This nanobody covers a mostly greasy patch on a receiver domain. One helix offers a phenylalanine, a histidine and a glutamine, a neighboring strand adds more hydrophobic surface, and a second helix rims the patch with acidic and basic residues. The target is a response regulator receiver protein from Natrialbaceae, a member of the family that bacteria and archaea use in phosphate-based signaling.

Target sequence: MSDPTYVGDILLIEDNPGDVRLTHEMFTEAGMYGTHYVANDGDDAVDFLHRRGDYGDAPRPNLILLDWYFPNTSGRTVLQAIKRDASLQHIPVVVLTGVLSEFHDLQSEQPGADAYVLKPIEPADLRRIVDEFSLGQELV

Starting nanobody: QVQLVESGGGLVQPGGRLRLSCAASGFDFSVYVMQWYRQSPGTERELVAAIFSFNGKSDYGDSVKGRFTISRDNAKTTVYLEMNSLKPEDTATYYCSATRRDEQYWGRGTQVTVSS

Structure prediction before any mutation:
């Protein structure tokens, strides 16, 4: 295992507490260090990204992990809100998909996500995401 | 220029097997989600299988799960579909597809016919 890698501020948009905990564990197993923020629905995620309400001091994340389907707001709505906003569209969005039919549907999205990962997310996925989007630096 | 070239289709009896290949060129193969679709006349294209770029995980449509296996060889820039226990309803033109971000590329297709 190499030295821990700092990856900055991560926004995870996920409604399932078990999946949130698993994702945090996968970052640890991958040797990746950073601040994790969680939004449990799409409206909360949009408020975070626009620093509304209780999020006035929220950072601009380096990476967004977006669960494609969750109650109340579809991942489609959140993805479009991010990619159609000039102040947000540069942030990498990785869509987490649970089944093949979800992936088929999301391929018609314009604008599309920056990458797609089949759940459950694993340490290898995180390493590749960090490499693909040039997010990491080693901690001494 | 991007190319996806399918091969390995043909005529096979029910219960038989085939292995399709899709040779890719003109793009960075390793970062694309690779897919197999199929289409019978008068129907819409059906996503059959996908293999994801980051973790090599795959998933399948319900009608083929347990019978078909998708795999990829990044060194040969080739994706495969191993088809076992073939049924007449698997008869279709099979298309290779590659997706990254909002780009999607398609091959020309290869015919699979399952008949007595």
């Amino acid at each position: 295992m190499s030295d821990p890698t700092y990856v900055g501020d991560i926004l995870l948009i996920e409604d399932n507490p078990g999946d949130v905990r698993l994702t945090h564990e996968m970052f640890t197993e991958a040797g990746m260090y950073g601040t994790h923020y969680v939004a449990n629905d799409g409206d909360d995620a949009v408020d975070f990204l626009h620093r509304r309400g209780d999020y006035g001091d929220a950072p601009r994340p380096n990476l967004i992990l977006l669960d494609w389907y969750f109650p109340n707001t579809s991942g489609r709505t959140v993805l479009q809100a991010i990619k159609r906003d000039a102040s947000l569209q540069h942030i990498p969005v990785v869509v987490l998909t649970g089944v093949l039919s979800e992936f088929h549907d999301l391929q018609s999205e314009q604008p599309g996500a920056d990458a797609y990962v089949l759940k459950p997310i694993e340490p290898a996925d995180l390493r590749r995401i960090v490499d693909e989007f040039s997010l990491g630096q080693e901690l001494v | 220029q991007v190319q996806l070239v399918e091969s390995g289709g043909g005529l096979v009896q029910p219960g038989g097997r085939l292995r399709l290949s899709c040779a890719a060129s003109g793009f960075d193969f390793s970062v694309y989600v690779m897919q197999w679709y199929r289409q019978s006349p008068g129907t819409e294209r059906e996503l059959v299988a996908a293999i994801f770029s980051f973790n090599g995980k795959s998933d399948y449509g319900d009608s083929v799960k347990g019978r078909f296996t998708i795999s990829r060889d990044n060194a040969k820039t080739t994706v495969y579909l191993e088809m076992n226990s073939l049924k007449p309803e698997d008869t279709a033109t099979y298309y290779c597809s590659a997706t990254r971000r909002d780009e999607q590329y398609w091959g020309r297709g290869t015919q699979v016919t399952v008949s007595s």

Nothing here was measured: the structures are modeled, and every verdict on binding is a prediction derived from those models. Residues are numbered sequentially along each chain, not by an antibody scheme.

In the starting model, the binder's Phe52 (CDR2) sits at the center, against target residues Thr97, Phe103, Tyr116, Val117 and Leu118. Val33 and Gln35 (CDR1) and Ala50 (CDR2) also meet Phe103, and Gln35 hydrogen-bonds to Gln107. Phe54 (CDR2) reaches the second helix around Arg128. In CDR3, Arg100 pairs with Glu132 and Arg101 with Asp114. Each round below makes two mutations in the parent, the best design at that point.

### Round 1: Phe52→Ile and Ser58→Asn

If Phe52→Ile and Ser58→Asn are introduced into the binder, binding to the target is predicted to weaken greatly. The parent stays as it was. Both positions are in CDR2. Phe52 fills the hydrophobic center, while Ser58 only grazes the target's Leu118. The model doesn't settle on a trustworthy position for the mutant, so its new contacts are unknown. A likely factor is that Ile lacks the broad aromatic ring that covers so many target residues at once.

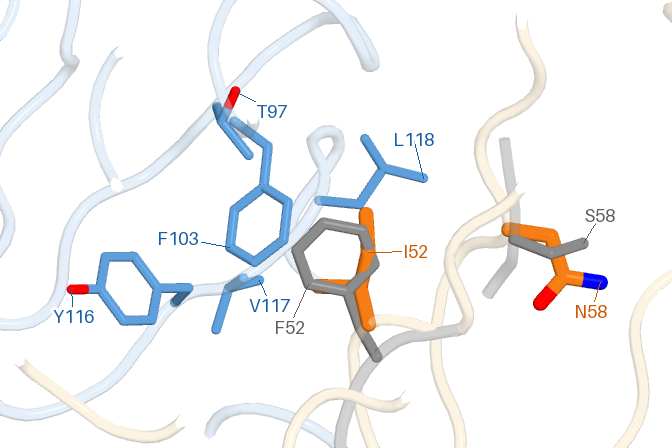
Phe52→Ile and Ser58→Asn, laid onto the earlier pose, near target residues Thr97, Phe103, Tyr116, Val117 and Leu118; old side chains are gray, new ones orange and the target's residues blue. In every panel, a dashed line is a polar contact in that particular model; the discussion ignores those that don't recur across predictions.

### Round 2: Phe54→Met and Lys57→Thr

The binder bearing Phe54→Met and Lys57→Thr is predicted to engage the target far less tightly than the parent does, so neither mutation is kept. In the parent, Phe54 lies against Ala115, Val117, Arg128, Ile129 and Glu132, and Lys57 forms a salt bridge with Glu122. Where the replacements would sit is unresolved. Met is greasy but has no flat ring, which may cost contact at 54. How much the Lys57 change matters can't be separated out.

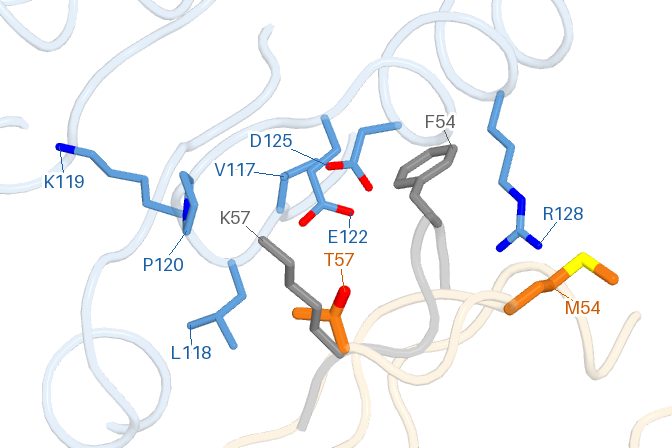
Phe54→Met and Lys57→Thr, laid onto the earlier pose, with target residues including Val117, Leu118, Glu122, Asp125 and Arg128.

### Round 3: Ser58→Ala and Asp59→Thr

Tried Ser58→Ala and Asp59→Thr; binding to the target rises, per model, by a clear margin. Both carry forward into a new parent. Ala58 grazes Leu118 just as Ser58 did. At 59, on the edge of CDR2, Asp hydrogen-bonds to the backbone of the target's Leu100 and touches its side chain. Thr gives up that hydrogen bond but rests on both Leu100 and Leu118. An uncharged side chain with a methyl group probably suits two leucines better than an acid does.

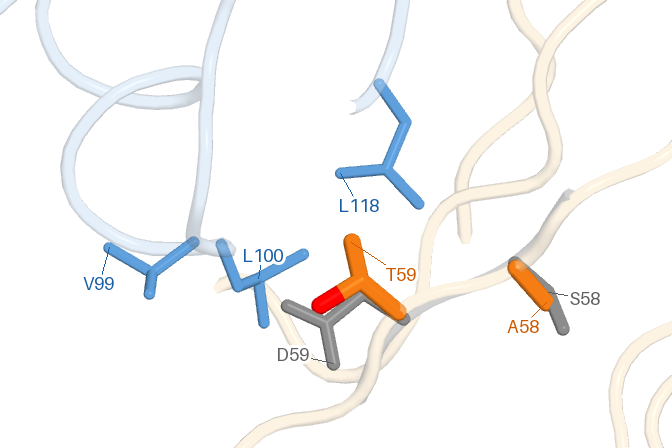
Asp59→Thr and Ser58→Ala beside the target's Val99, Leu100 and Leu118.

### Round 4: Ala50→Leu and Ser53→Lys

If Ala50→Leu and Ser53→Lys are introduced into the binder, binding to the target is expected to weaken greatly, and the parent is unchanged. Ala50 is a small CDR2 residue resting on Phe103. Ser53, at the tip of the same loop, scarcely meets Arg128. No reliable pose emerges for the pair. One plausible problem is charge, since Lys53 puts a positive group near the target's positive Arg128, though the bulkier Leu50 could be equally to blame.

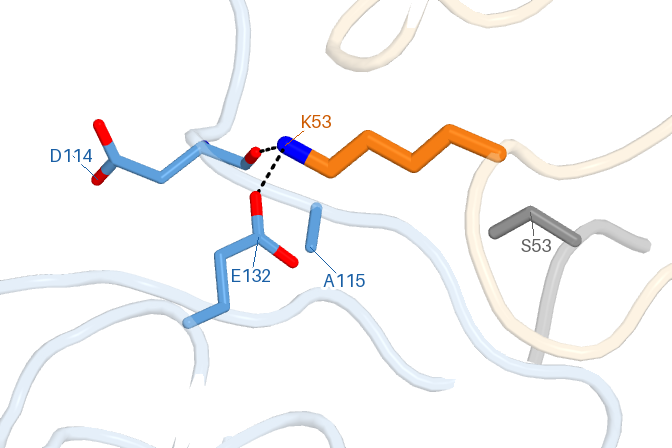
Ser53→Lys near the target's Asp114, Ala115 and Glu132.

### Round 5: Ser53→Arg and Thr59→Leu

The binder bearing Ser53→Arg and Thr59→Leu is predicted to engage the target less tightly than the parent does, a plain loss rather than a collapse. Neither mutation is kept. On paper the contacts look richer: Arg53 forms a salt bridge with Glu132, and Leu59 spreads over Gly98, Val99, Leu100 and Leu118, where Thr59 met only the two leucines. The one listed loss is Phe54's contact with Ala115. These contacts don't account for the drop.

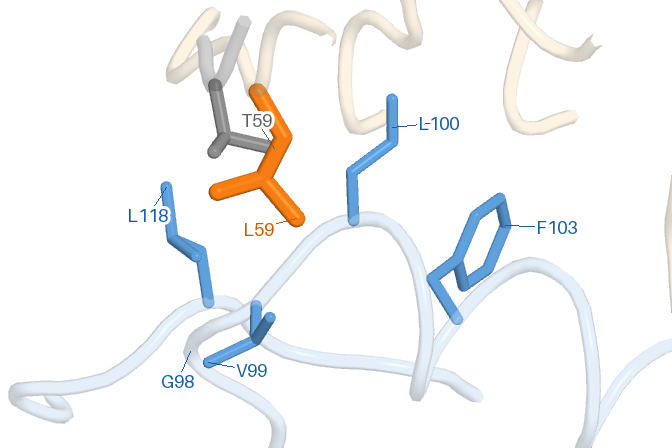
Thr59→Leu with the target's Gly98, Val99, Leu100, Phe103 and Leu118.

### Round 6: Phe52→Val and Arg101→Ser

Tried Phe52→Val and Arg101→Ser; binding to the target drops sharply, per model. The parent stays put. Phe52 holds the hydrophobic center, and Arg101 in CDR3 pairs with Asp114 and makes a backbone hydrogen bond to Tyr116. The mutant's placement is too uncertain to read contacts from. Val is much smaller than Phe, and Ser can't replace Arg's positive charge opposite Asp114, so either change could plausibly hurt.

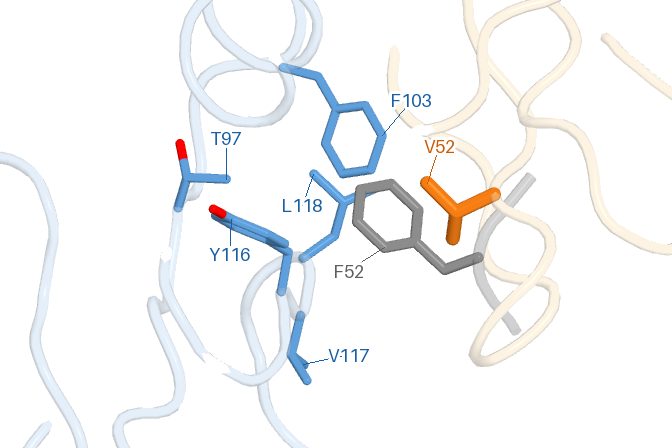
Phe52→Val among the target's Thr97, Phe103, Tyr116, Val117 and Leu118.

### Round 7: Phe54→Tyr and Thr99→Lys

If Phe54→Tyr and Thr99→Lys are introduced into the binder, binding to the target is predicted to weaken greatly, so the parent remains. Phe54 lies against Ala115, Val117, Asp125, Arg128 and Ile129. Thr99, in CDR3, touches Gln107 and hydrogen-bonds to it. The model gives no dependable new contacts for either residue. Lys is longer than Thr and charged, which may be awkward in a spot that held a small side chain, but the added hydroxyl of Tyr54 isn't cleared of blame.

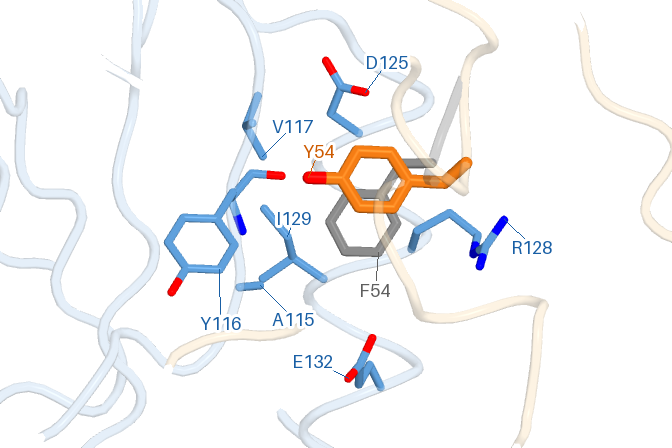
Phe54→Tyr, laid onto the earlier pose, with target residues including Ala115, Val117, Asp125, Arg128 and Ile129.

### Round 8: Ala50→Leu and Phe52→Leu

The binder bearing Ala50→Leu and Phe52→Leu is predicted to engage the target far less tightly than the parent does. Both mutations are dropped. These CDR2 neighbors share Phe103: Ala50 rests on it, and Phe52 covers it along with Thr97, Tyr116, Val117 and Leu118. The mutant's pose can't be trusted in detail. The pair adds bulk at 50 and removes the ring at 52, and total greasiness evidently doesn't make up for that altered shape.

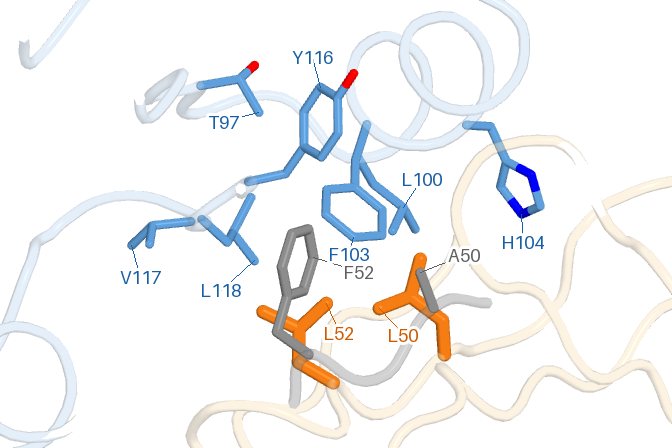
Phe52→Leu and Ala50→Leu with target residues including Leu100, Phe103, His104, Tyr116 and Leu118.

### Round 9: Ser30→Ile and Val33→Ala

Tried Ser30→Ile and Val33→Ala; binding to the target drops a long way, per model. The parent is unchanged. Both residues are in CDR1. Ser30 makes a backbone hydrogen bond to Arg128, and Val33 sits on Phe103 and Tyr116. What replaces those contacts is unclear, because the modeled position is unreliable. Ala is smaller than Val and would likely cover less of the two aromatic residues, though Ile30 may contribute too.

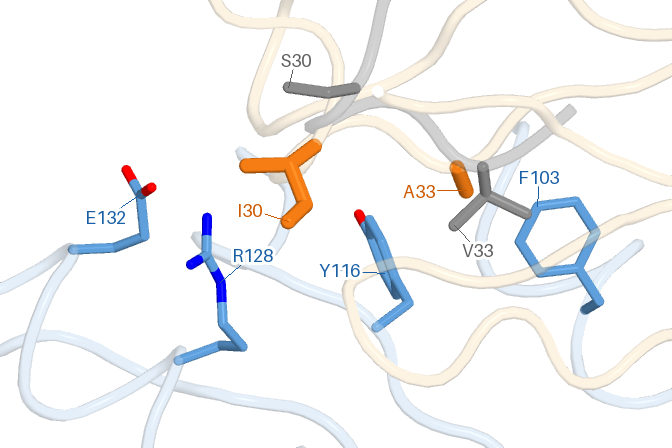
Val33→Ala and Ser30→Ile near the target's Phe103, Tyr116, Arg128 and Glu132.

### Round 10: Ser53→Tyr and Asp102→Ser

If Ser53→Tyr and Asp102→Ser are introduced into the binder, binding to the target is predicted to improve clearly. Both are kept in a new parent. Tyr53 now lies against Arg128, which Ser53 scarcely met; an aromatic ring is a good partner for an arginine, and that may help. In CDR3, Asp102 touches Gln110 and Pro111 and hydrogen-bonds to the backbone of Gly112. Ser102 keeps that hydrogen bond and adds one to the backbone of Glu109, but loses the packing. The gain comes despite losses elsewhere: Phe54 leaves Ala115 and gives up its backbone hydrogen bond to Arg128, and Lys57 loses its salt bridge with Glu122.

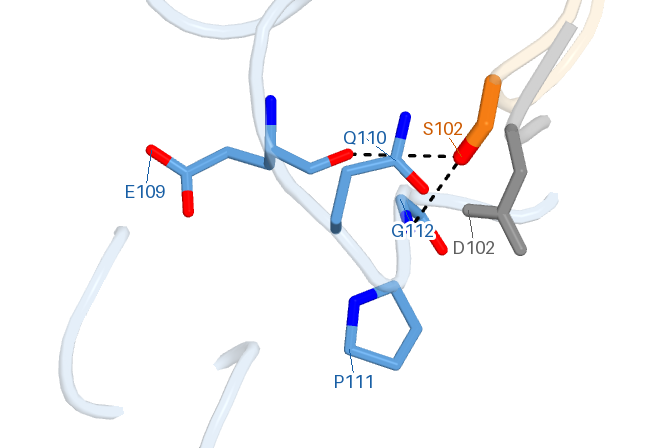
Asp102→Ser beside the target's Glu109, Gln110, Pro111 and Gly112.

### Round 11: Phe52→Leu and Arg101→Ile

The binder bearing Phe52→Leu and Arg101→Ile is predicted to engage the target far less tightly than the parent does, and the parent stands. Phe52 still fills the center, and Arg101 still lies against Asp114 with a backbone hydrogen bond to Tyr116. The mutant has no well-defined pose. Ile carries no charge to offer Asp114, a probable cost, while Leu52 again removes the central ring.

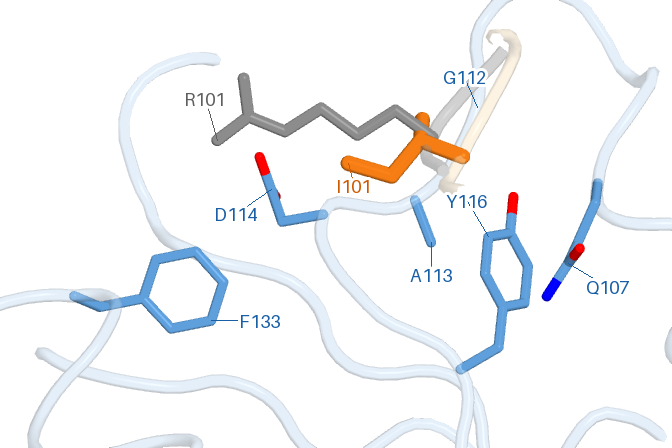
Arg101→Ile with target residues including Gln107, Ala113, Asp114, Tyr116 and Phe133.

### Round 12: Ser30→Arg and Tyr53→Ser

Tried Ser30→Arg and Tyr53→Ser; binding to the target drops, per model, by a plain but not drastic amount. Neither mutation is kept. Ser53 restores the residue the design started with, and contact with Arg128 shrinks to a graze. Arg30 does no more there than Ser30 did. Losing the aromatic ring beside Arg128 is a likely contributor, and a second arginine nearby offers no visible compensation.

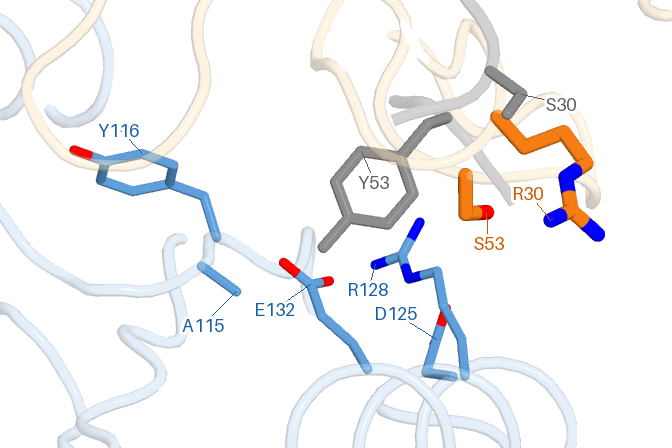
Tyr53→Ser and Ser30→Arg near the target's Ala115, Tyr116, Asp125, Arg128 and Glu132.

### Round 13: Gln35→Phe and Phe52→Arg

If Gln35→Phe and Phe52→Arg are introduced into the binder, binding to the target is expected to weaken greatly. The parent carries on unaltered. Gln35 in CDR1 touches Phe103 and hydrogen-bonds to Gln107; Phe52 occupies the hydrophobic center. The model can't place the new side chains with confidence. Arg52 would bring a charge to a largely greasy site, and Phe35 can't make the side-chain hydrogen bond that Gln35 does, so both are suspects.

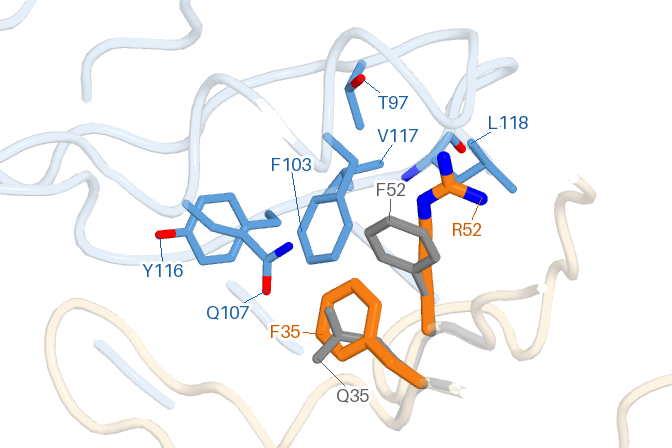
Phe52→Arg and Gln35→Phe, laid onto the earlier pose, with target residues including Phe103, Gln107, Tyr116 and Leu118.

### Round 14: Gln35→Pro and Thr99→Ile

The binder bearing Gln35→Pro and Thr99→Ile is predicted to engage the target far less tightly than the parent does, so both mutations are discarded. Pro35 has no steady contact with the target, so the touch on Phe103 and the hydrogen bond to Gln107 both vanish. Ile99 rests on Phe103 and Gln107 but lacks Thr99's hydrogen bond. Nearby, Tyr37 lets go of His104 and Ala50 of Phe103, while Tyr53 gains Tyr116. Lost polar pairing with Gln107 is a reasonable explanation.

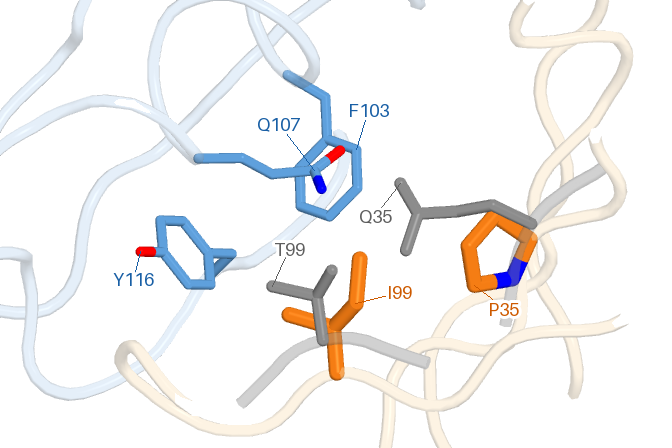
Thr99→Ile and Gln35→Pro with the target's Phe103, Gln107 and Tyr116.

### Round 15: Val33→Met and Tyr53→Phe

Tried Val33→Met and Tyr53→Phe; binding to the target drops steeply, per model. The parent holds. Val33 rests on Phe103, and Tyr53 lies against Arg128. The mutant's pose is too uncertain to show what changes. Phe53 keeps the ring and loses only the hydroxyl, whereas Met33 is longer than Val. Either could matter, and the contacts don't say which.

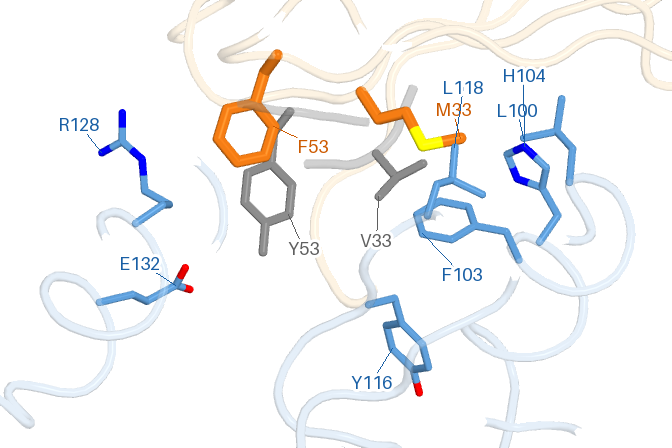
Tyr53→Phe and Val33→Met with target residues including Phe103, His104, Tyr116, Arg128 and Glu132.

### Round 16: Tyr53→Ile and Lys57→Arg

If Tyr53→Ile and Lys57→Arg are introduced into the binder, binding to the target is predicted to weaken greatly, and the parent is retained. Ile53 has no lasting contact with the target, so the packing on Arg128 disappears. Lys57 hydrogen-bonds to the backbone of Leu118 and Pro120 and pairs with Asp125; Arg57 pairs with Glu122 instead and loses those hydrogen bonds. Tyr37 also loses His104, and Thr59 loses Leu118. Ile's lack of an aromatic ring may explain the loss at 53.

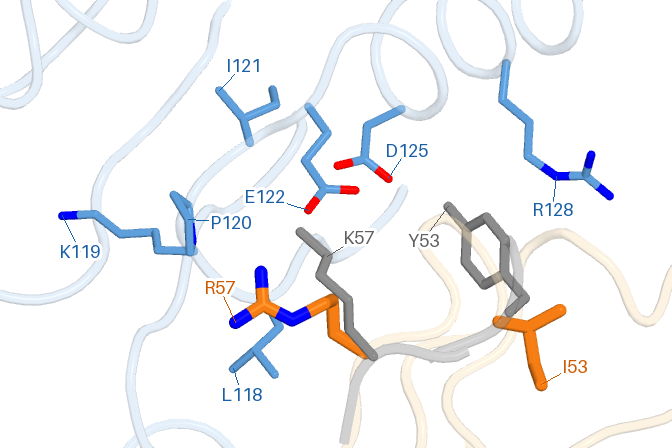
Lys57→Arg and Tyr53→Ile near target residues including Leu118, Pro120, Glu122, Asp125 and Arg128.

### Round 17: Lys57→Asn and Gln104→His

The binder bearing Lys57→Asn and Gln104→His is predicted to engage the target more tightly than the parent does, by a clear margin. Both mutations are kept. Asn57 only skims Leu118 and Asp125, giving up Lys57's hydrogen bonds and salt bridge. At the end of CDR3, Gln104 barely reached Gln107, whereas His104 rests on it and hydrogen-bonds to its backbone. That new contact probably helps; the contacts don't show what Asn57 adds, if anything.

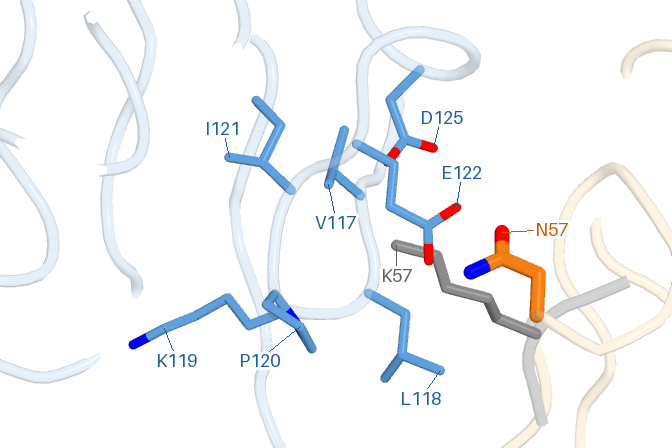
Lys57→Asn with target residues including Leu118, Pro120, Glu122 and Asp125.

### What this target wants from a binder

The best design is the product of round 17. It carries Ser53→Tyr, Lys57→Asn, Ser58→Ala, Asp59→Thr, Asp102→Ser and Gln104→His, and is predicted to bind far better than the start, with moderate confidence in its modeled interface.

Final nanobody: QVQLVESGGGLVQPGGRLRLSCAASGFDFSVYVMQWYRQSPGTERELVAAIFYFNGNATYGDSVKGRFTISRDNAKTTVYLEMNSLKPEDTATYYCSATRRSEHYWGRGTQVTVSS

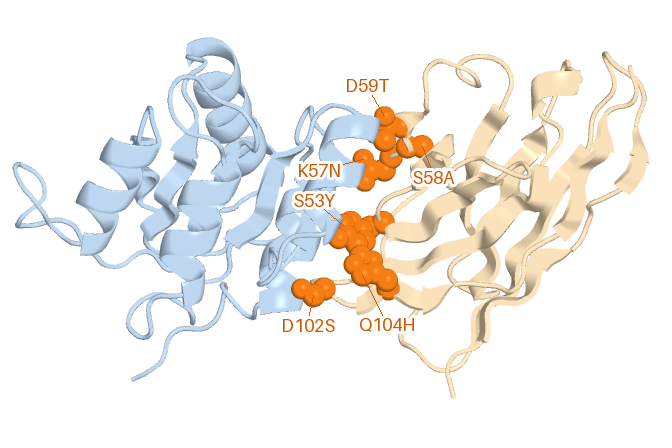
The whole final complex, with the target pale blue, the binder pale orange and the side chains that differ from the start shown as orange spheres.

Mutations always came in pairs, so these lessons are what the predictions favor, not isolated effects.

The center wants an aromatic ring. Keep Phe52 against Phe103, Tyr116, Val117 and Leu118: every pair that replaced it with Ile, Val, Leu or Arg fared far worse. Around it, keep Ala50 small and Val33 mid-sized, since pairs with Leu50, Ala33 or Met33 all failed badly. Phe54 also looks worth keeping, as pairs with Met or Tyr there did no better.

Gln107 on the target wants polar partners. Gln35 and Thr99 both hydrogen-bond to it, and pairs that changed either one lost heavily. His104 adds another contact with it in the final design.

The charged rim needs care. Arg101 belongs opposite Asp114, judging by the failed pairs with Ser and Ile. Arg100 pairs with Glu132 but was never varied. Near Arg128, Tyr53 is the favored choice; pairs with Ser, Phe, Ile, Lys or Arg at 53 all lost to their parents. In the final model it also hydrogen-bonds to the backbone of Tyr116.

At the edges, modest uncharged side chains do well: Thr59 beside Leu100 and Leu118, Ala58 next to it, and Ser102 reaching the loop at Gly112. Leu59 made more contacts in a pair that still lost, and Asn57 made fewer in a pair that won. So avoid judging a mutation by how much it touches, avoid trimming the central ring, and avoid adding positive charge beside Arg128.